# Replacements in a minibinder against DprA

The target is the DNA protecting protein DprA from the Parcubacteria group.

Target sequence: MKKIIGHVSFDDSRYPALLKEIPDPPTRLFCRGQLPHPDSICIAIIGTRKATTQGKAMAQRIARDLAASGIVIVSGLAMGIDTVAHKGALEASGKTIAVLANGLDNVYPAQNTSLANDLLAHGGAILSEYPAGTPAYPNQFLERNRIVSGLCVATIVVEAPERSGTLATARFALEQGREVFVVPGPADHPNYIGSHRLVRDGARLVTAASDIYEDLGIDPKPQPSPQQFLFAQEATPVEQAIMETLTVAGKPLSIDKIAELTTMEARAINAALASLVMAELVKETEHGYSI

Starting binder sequence: GIPMTEEDWEQWMDLMDKYGDIFYELYMALKNQDAEKFLEVASKMPPDDIYAAARLFRKYLAQFPDKEAANLLEYIIREYYE

Backbone model:
């Protein structure tokens, strides 16, 4: 399948709203895949390329738990923390965005080409400020980092040595008025000197996704189970419409109300509801049908 | 433009791992046309690493999109880091 590289200009309604607000917003974003829905909450997870096993495990778990609640994980597709953050989102069947410092005709590092393809297959996106054919030059990594933080309500730093490039992204986040969170680690480990300095300078310490929900005031949403995900891939149009209608309603609906909202015949709705109830994706209550 | 060699790319990534926070300050000094701040911040790096960074920037300077920043950087490299 051919690569399709699209773009959105600053004035396009699809341009991410938070990114518009940063001091130096890109006038145009190149995109492979799907830009996040405007209502999506994006959180960046970043850290050193030479991460410890413990840091990788923490980053992957936090990414997975956030993505399981519908949060879009943003990172730079680098080796180390970036890689496991993307993988954690994919483990939860969630969406993740990679921001590159080069044109989208190439993936850097090449070791992450398979990861880039996986995130696209899961409805994520790969973004760049630079047109196709643009190599990665030194200044572009710093410019890229402002987009990573600029897409997000918050940036989570997992491991950052003293003076690390990861700290530059944290500085962009602060300049943009965004939250910075730090995952703690061993006090004397070199990989944590920089990130622990951020805590001493006012960044909030977090150890789990629940800390992030609390500090941001977010109510986590359950994501579809693996069973629900597989069903959605094979669901009939009528079944899909019913599931979407019940999800939006957030309360039980009668067959008559479902028919009104979907504009479908009651016979088709009855057959689809029977299938959905048998699959345990919908339940029948005294007040109608609900998820 | 001229793509970075794999060797240059790895050297740059290693420098970013060590000094990326310093490079952030250098980048902001260039954007603000503040040569004095640039030199102050650059002096926080060991000389061998300053010269390694200067070599990479000089080699790829023509691809620098911000021409005012590129002109200042070219001047600084020529005057102080050759």

Every structure and every effect on binding described here is computed rather than measured.

## 1. Mutant G20S, D21Q

Swapped into the starting sequence, G20S and D21Q severely impair predicted binding. In the binder's first helix, Gly20 and Asp21 hydrogen bond to the target backbone at Arg163, and Asp21 also forms a salt bridge with target Arg171. Serine may crowd this close approach, and glutamine gives up the charge, but the mutant has no reliable pose in which to check either idea.

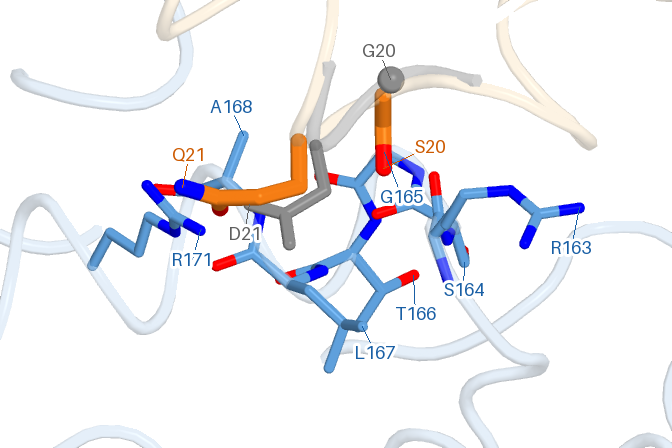
G20S and D21Q laid onto the earlier pose near target Arg163 and Arg171, with old side chains gray, new ones orange and target residues blue. Throughout, dashed lines are the polar contacts of just the one model drawn; the text counts only contacts that most of the models share.

## 2. Mutant M13D, I22Q

Taken as a pair, M13D and I22Q are predicted to make binding far weaker than in the parent sequence. Binder Met13 lies against target Arg49 and Phe141, and binder Ile22 against target Arg163. The mutant cannot be placed with confidence. Both replacements make a hydrophobic contact polar, and aspartate seems a particularly poor neighbor for an aromatic ring.

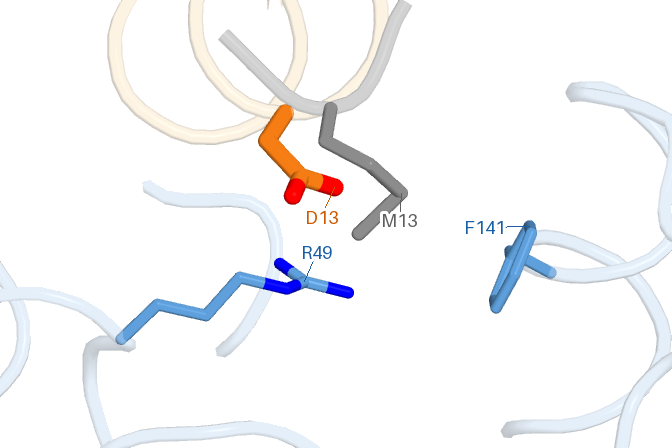
M13D beside target Arg49 and Phe141.

## 3. Mutant D17F, F57S

D17F with F57S seems to diminish modelled affinity drastically. The binder loses the carboxylate that pairs Asp17 with target Arg49, along with the third-helix Phe57 ring that rests on target Pro138. No convincing complex emerges, so either loss, or both, could be responsible.

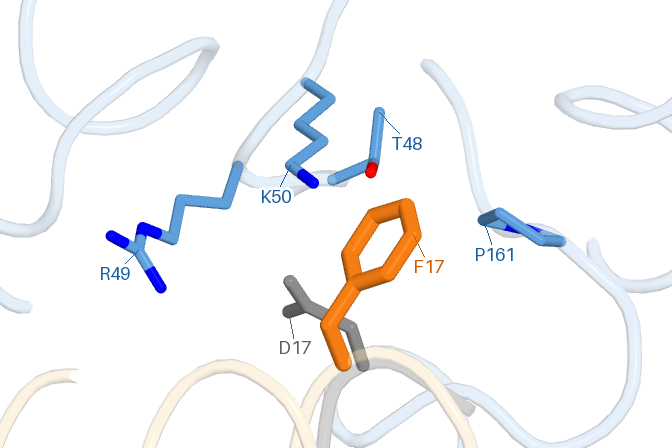
D17F with target Thr48, Arg49, Lys50 and Pro161.

## 4. Mutant G1I, G20E

With G1I and G20E in place, affinity is expected to decrease sharply. Binder Gly1 only grazes target Pro135 and Tyr137, whereas binder Gly20 bonds directly to the backbone of target Arg163. The mutant's pose is uncertain, but I suspect position 20, where a glutamate would need both room and solvation.

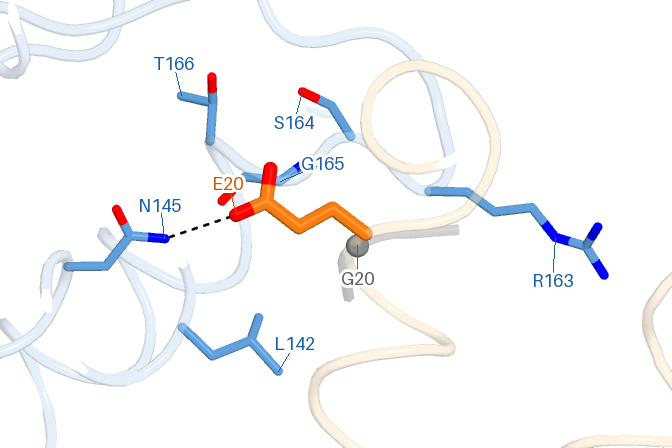
G20E among target Leu142, Asn145 and Arg163 through Thr166.

## 5. Mutant M4R, E25I

With M4R and E25I, the binder's predicted hold on the target is essentially unchanged. In the binder's opening loop, Arg4 trades methionine's packing against target Tyr137 and Pro138 for contacts with target Tyr108 and Pro135. Binder Ile25 gives up a salt bridge to target Arg171. Binder Glu6 and Trp9 gain contacts while Phe57, Tyr60 and Phe64 lose theirs, which may roughly balance. The parent sequence stays.

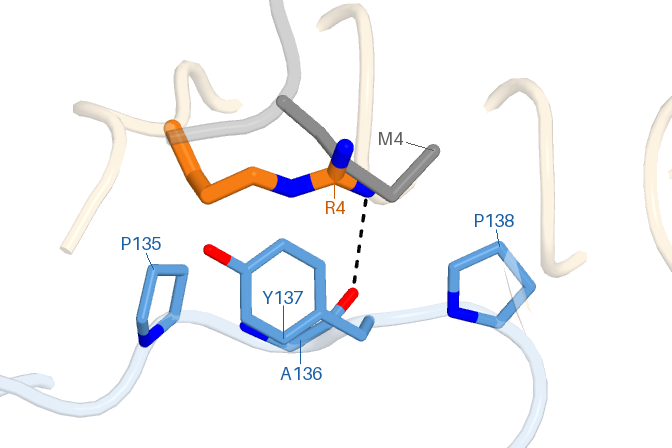
M4R beside target Pro135 through Pro138.

## 6. Mutant M13K, D14N

For M13K and D14N, the model expects binding to fall steeply. Binder Met13 and Asp14 both engage target Arg49, one through packing and the other through a salt bridge. There is no trustworthy pose for the mutant, but adding a positive charge beside that arginine while removing a negative one is plausibly costly.

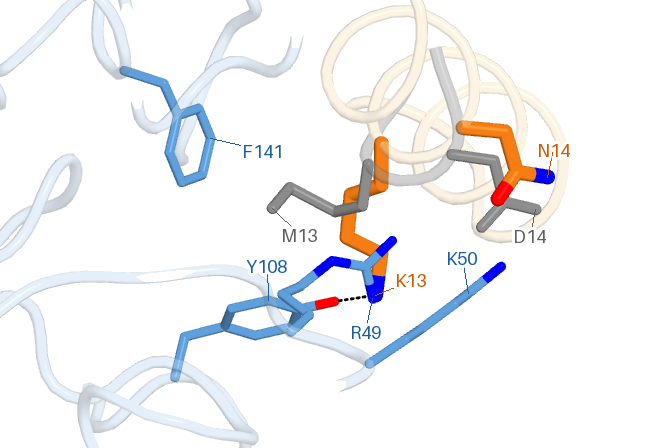
M13K and D14N with target Arg49, Lys50, Tyr108 and Phe141.

## 7. Mutant D17A, Y24F

Introduced into the parent sequence, D17A and Y24F greatly impair computed binding. Alanine cannot keep binder Asp17's salt bridge to target Arg49, and phenylalanine lacks the hydroxyl of binder Tyr24, a residue that hydrogen bonds to target Glu175. Without a dependable structure for the mutant, the two losses cannot be weighed separately.

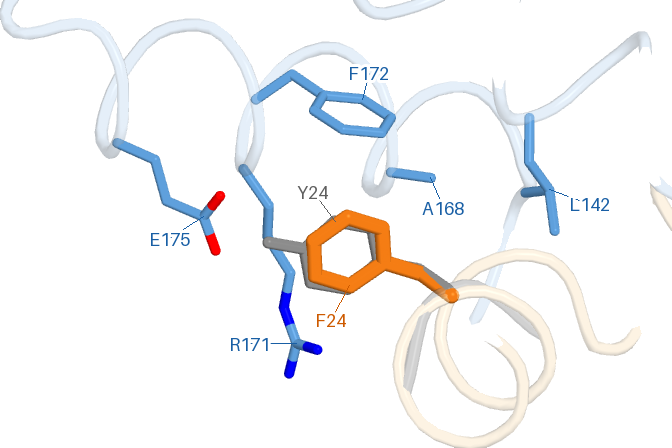
Y24F near target Ala168, Arg171, Phe172 and Glu175.

## 8. Mutant D21E, Y24W

The D21E, Y24W mutant is predicted to bind more tightly than the parent sequence. Binder Glu21 keeps the salt bridge to target Arg171 and the backbone bond to Arg163, though not the one to Ser164. Binder Trp24 lets go of target Ala168, Arg171 and Glu175 and lies against Leu142 and Phe172, a hydrophobic surface that may suit the broad indole.

Elsewhere, binder Glu10 gains a salt bridge to target Arg49, while binder Glu25 and Lys31 lose theirs. Both replacements are carried forward as the new parent sequence.

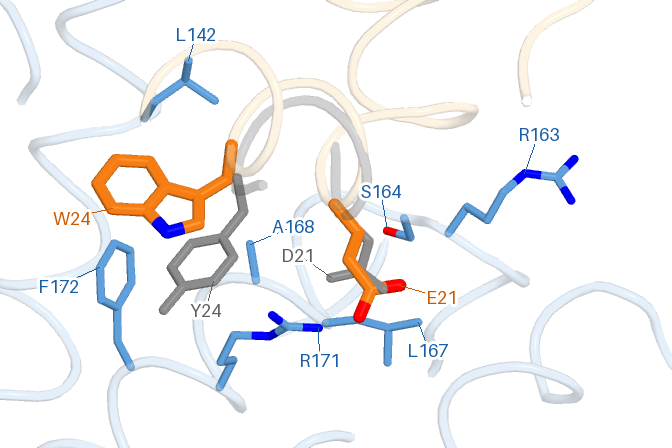
D21E and Y24W with target Leu142, Arg163, Arg171 and Phe172.

## 9. Mutant D17E, G20Y

D17E with G20Y appears to diminish predicted affinity greatly. Binder Glu17 still pairs with target Arg49 and adds a hydrogen bond to Thr48. Binder Tyr20 reaches target Leu142, Asn145 and Gly165, but glycine's backbone bond to Arg163 is gone, and the binder's opening loop loses contacts with target Pro135 and Tyr137. My reading is that the ring fits only by disturbing how the helix sits.

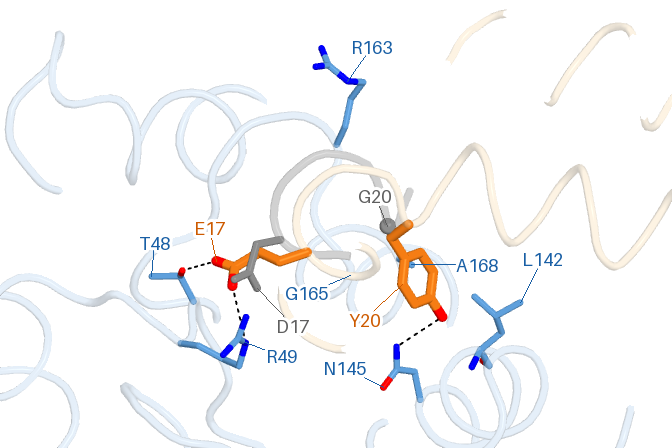
G20Y and D17E with target Thr48, Arg49, Leu142, Asn145 and Arg163.

## 10. Mutant I2M, E21D

After I2M and E21D, computed affinity stays about where it is. Binder Met2 keeps the backbone hydrogen bond to target Tyr137, and binder Asp21 makes the same contacts as glutamate with target Arg163, Leu167 and Arg171. Since restoring aspartate appears to cost little, Trp24 is the likelier source of the gain in mutant 8. The parent sequence keeps Ile2 and Glu21.

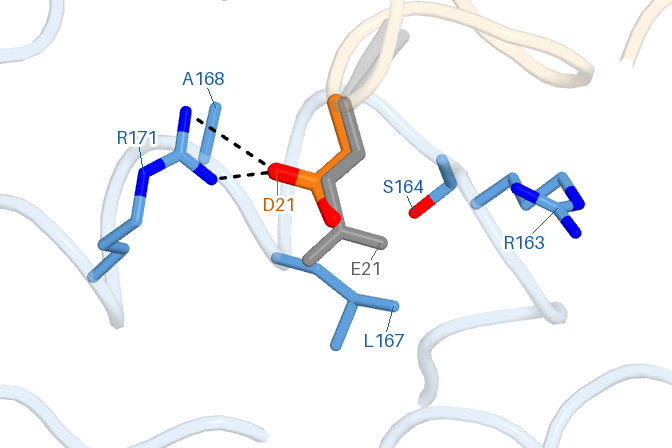
E21D beside target Arg163, Leu167 and Arg171.

## 11. Mutant I2F, F64L

With I2F and F64L, the binder's modelled grip loosens. Binder Phe2 switches from target Tyr137 to Tyr108, and binder Met4 and Tyr60 also lose their packing against Tyr137. Binder position 64 only brushes target Asn139 with either side chain. The rearranged opening loop therefore looks the more probable cause, although neither replacement is tested alone.

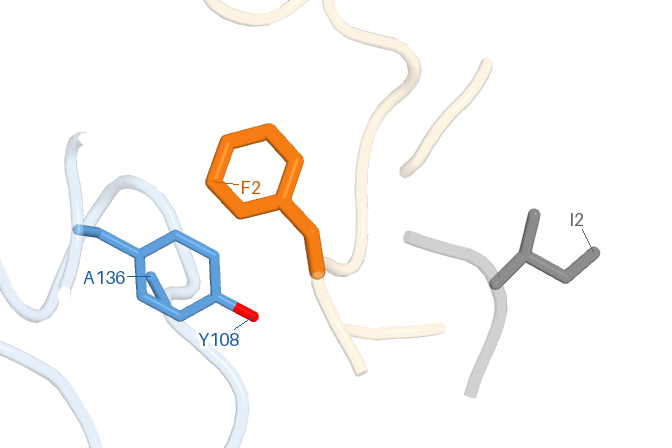
I2F near target Tyr108 and Ala136, with the old binder laid onto the new pose.

## 12. Mutant W9Y, I22Y

For W9Y and I22Y, the model expects binding to rise. Binder Tyr9 retains tryptophan's contacts with target Tyr108 and Phe141 and adds Pro109. Binder Tyr22 still lies along target Arg163 and now hydrogen bonds to it, which an isoleucine side chain cannot do.

Binder Trp12 also gains a hydrogen bond to the backbone of target Pro138, and binder Phe57 and Phe64 meet target Asn139. Either tyrosine could account for the improvement, and both join the parent sequence.

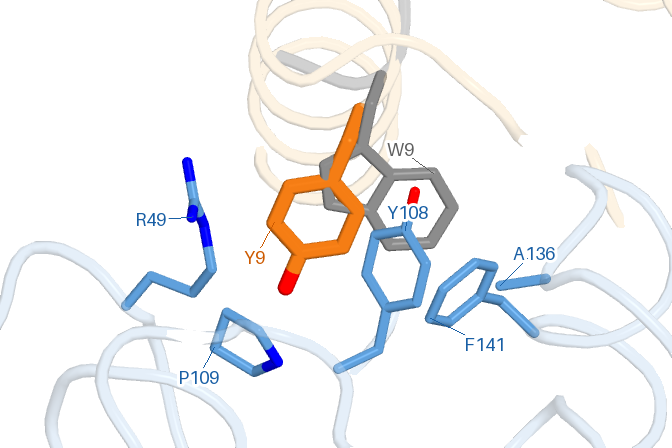
W9Y with target Tyr108, Pro109 and Phe141.

## 13. Mutant I2L, Y27L

Swapped into the parent sequence, I2L and Y27L do not appreciably alter predicted binding. Binder Leu2 preserves the backbone bond to target Tyr137. Binder Leu27 still touches target Glu143 but loses tyrosine's hydrogen bond to it and the packing against Asn139 and Leu142. Those contacts may be dispensable, or offset as binder Met16 reaches target Phe141. Neither replacement is kept.

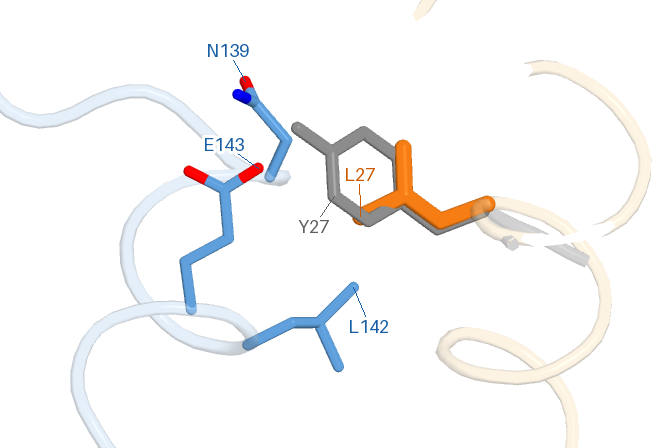
Y27L beside target Asn139, Leu142 and Glu143.

## 14. Mutant E21V, F23D

The E21V, F23D mutant may well bind as tightly as the parent sequence, according to the prediction. Binder Val21 keeps the backbone bond to target Arg163 and packs against Arg171, whose salt bridge passes to binder Glu25. That handover may explain why the lost charge is tolerated. Binder Asp23 still touches target Leu142, and the phenyl ring there seems not to be essential. The parent sequence is retained.

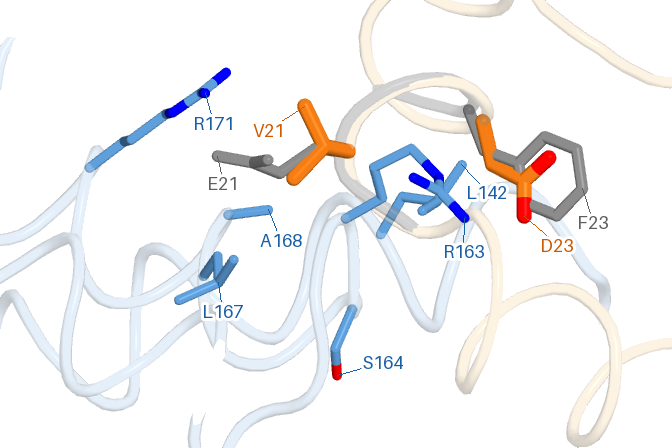
E21V and F23D with target Leu142, Arg163, Leu167 and Arg171.

## 15. Mutant M16F, L56E

M16F with L56E seems to diminish computed affinity severely. Binder Phe16 keeps methionine's contact with target Leu142 and its backbone bond to Gly165, while binder position 56 remains at the fringe of target Pro138. Binder Trp12 loses target Leu142 and binder Tyr22 its hydrogen bond to target Arg163, but other contacts form. These shifts do not readily explain so large a drop; a rigid ring at 16 or a charge at 56 might strain the binder's own packing.

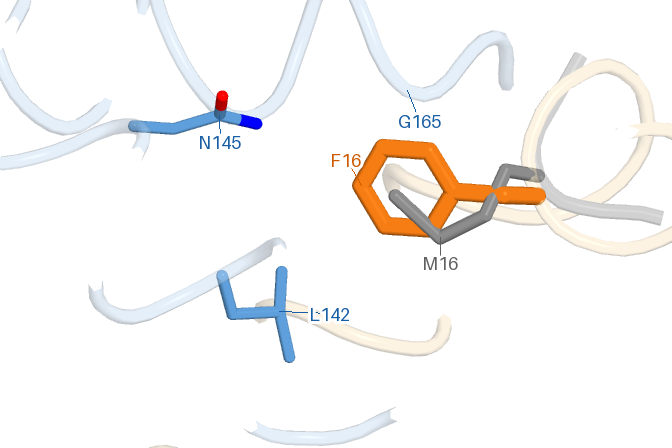
M16F with target Leu142, Asn145 and Gly165.

## 16. Mutant K18E, G20L

Given K18E and G20L, affinity is expected to decrease a great deal. Binder Glu18 gains a salt bridge to target Arg163, and binder Leu20 packs against target Leu142, Gly165 and Ala168. However, the backbone bonds from binder position 20 to target Arg163 and from binder Met16 to target Gly165 both disappear. The leucine probably props the helix away from this target loop, and neither replacement is kept.

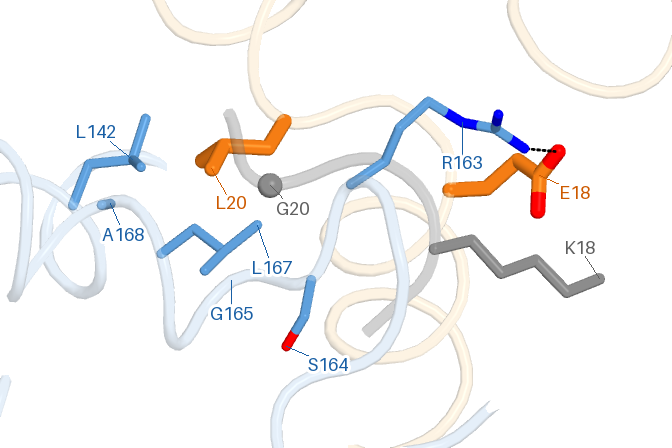
G20L and K18E with target Leu142, Arg163, Gly165 and Ala168.

## The best design and what the target wants

The best design overall is mutant 12, which carries W9Y, D21E, I22Y and Y24W and is predicted to bind far better than the starting sequence.

Final binder sequence: GIPMTEEDYEQWMDLMDKYGEYFWELYMALKNQDAEKFLEVASKMPPDDIYAAARLFRKYLAQFPDKEAANLLEYIIREYYE

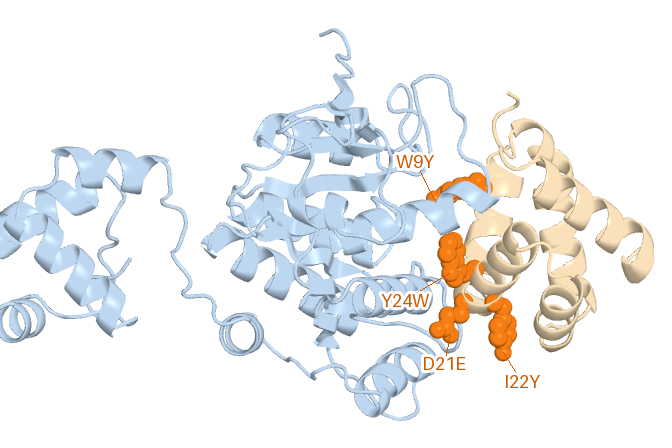
The whole final complex, with the target pale blue, the binder pale orange and side chains that differ from the start as orange spheres.

The predictions favor a first helix that lies close against the target's Arg163 to Gly165 loop, with backbone hydrogen bonds from binder positions 16, 20 and 21. Glycine is the choice at 20. Serine, glutamate, tyrosine and leucine there all accompany large predicted losses, although each comes with a second replacement.

Facing target Arg49, the favored binder has acids at 10, 14 and 17, with Met13 spanning that arginine and target Phe141. Mutants that put a charge at 13 or remove the acid at 14 or 17 all fare badly in the model.

The predictions also favor aromatic binder residues along this helix: Tyr9 against target Tyr108, Pro109 and Phe141, Tyr22 along target Arg163, and Trp24 across target Leu142 and Phe172. Binder Trp12, Phe57 and Tyr60 complete the packing around target Pro138.

Binder position 21 is more permissive, accepting either acid, or valine when Glu25 pairs with target Arg171, and positions 23 and 27 also tolerate the replacements tried. Binder position 2 accepts isoleucine, leucine or methionine. On the evidence of paired replacements, the predictions argue against phenylalanine at 2 or 16, glutamate at 56 and serine at 57, and most consistently against adding a side chain at 20.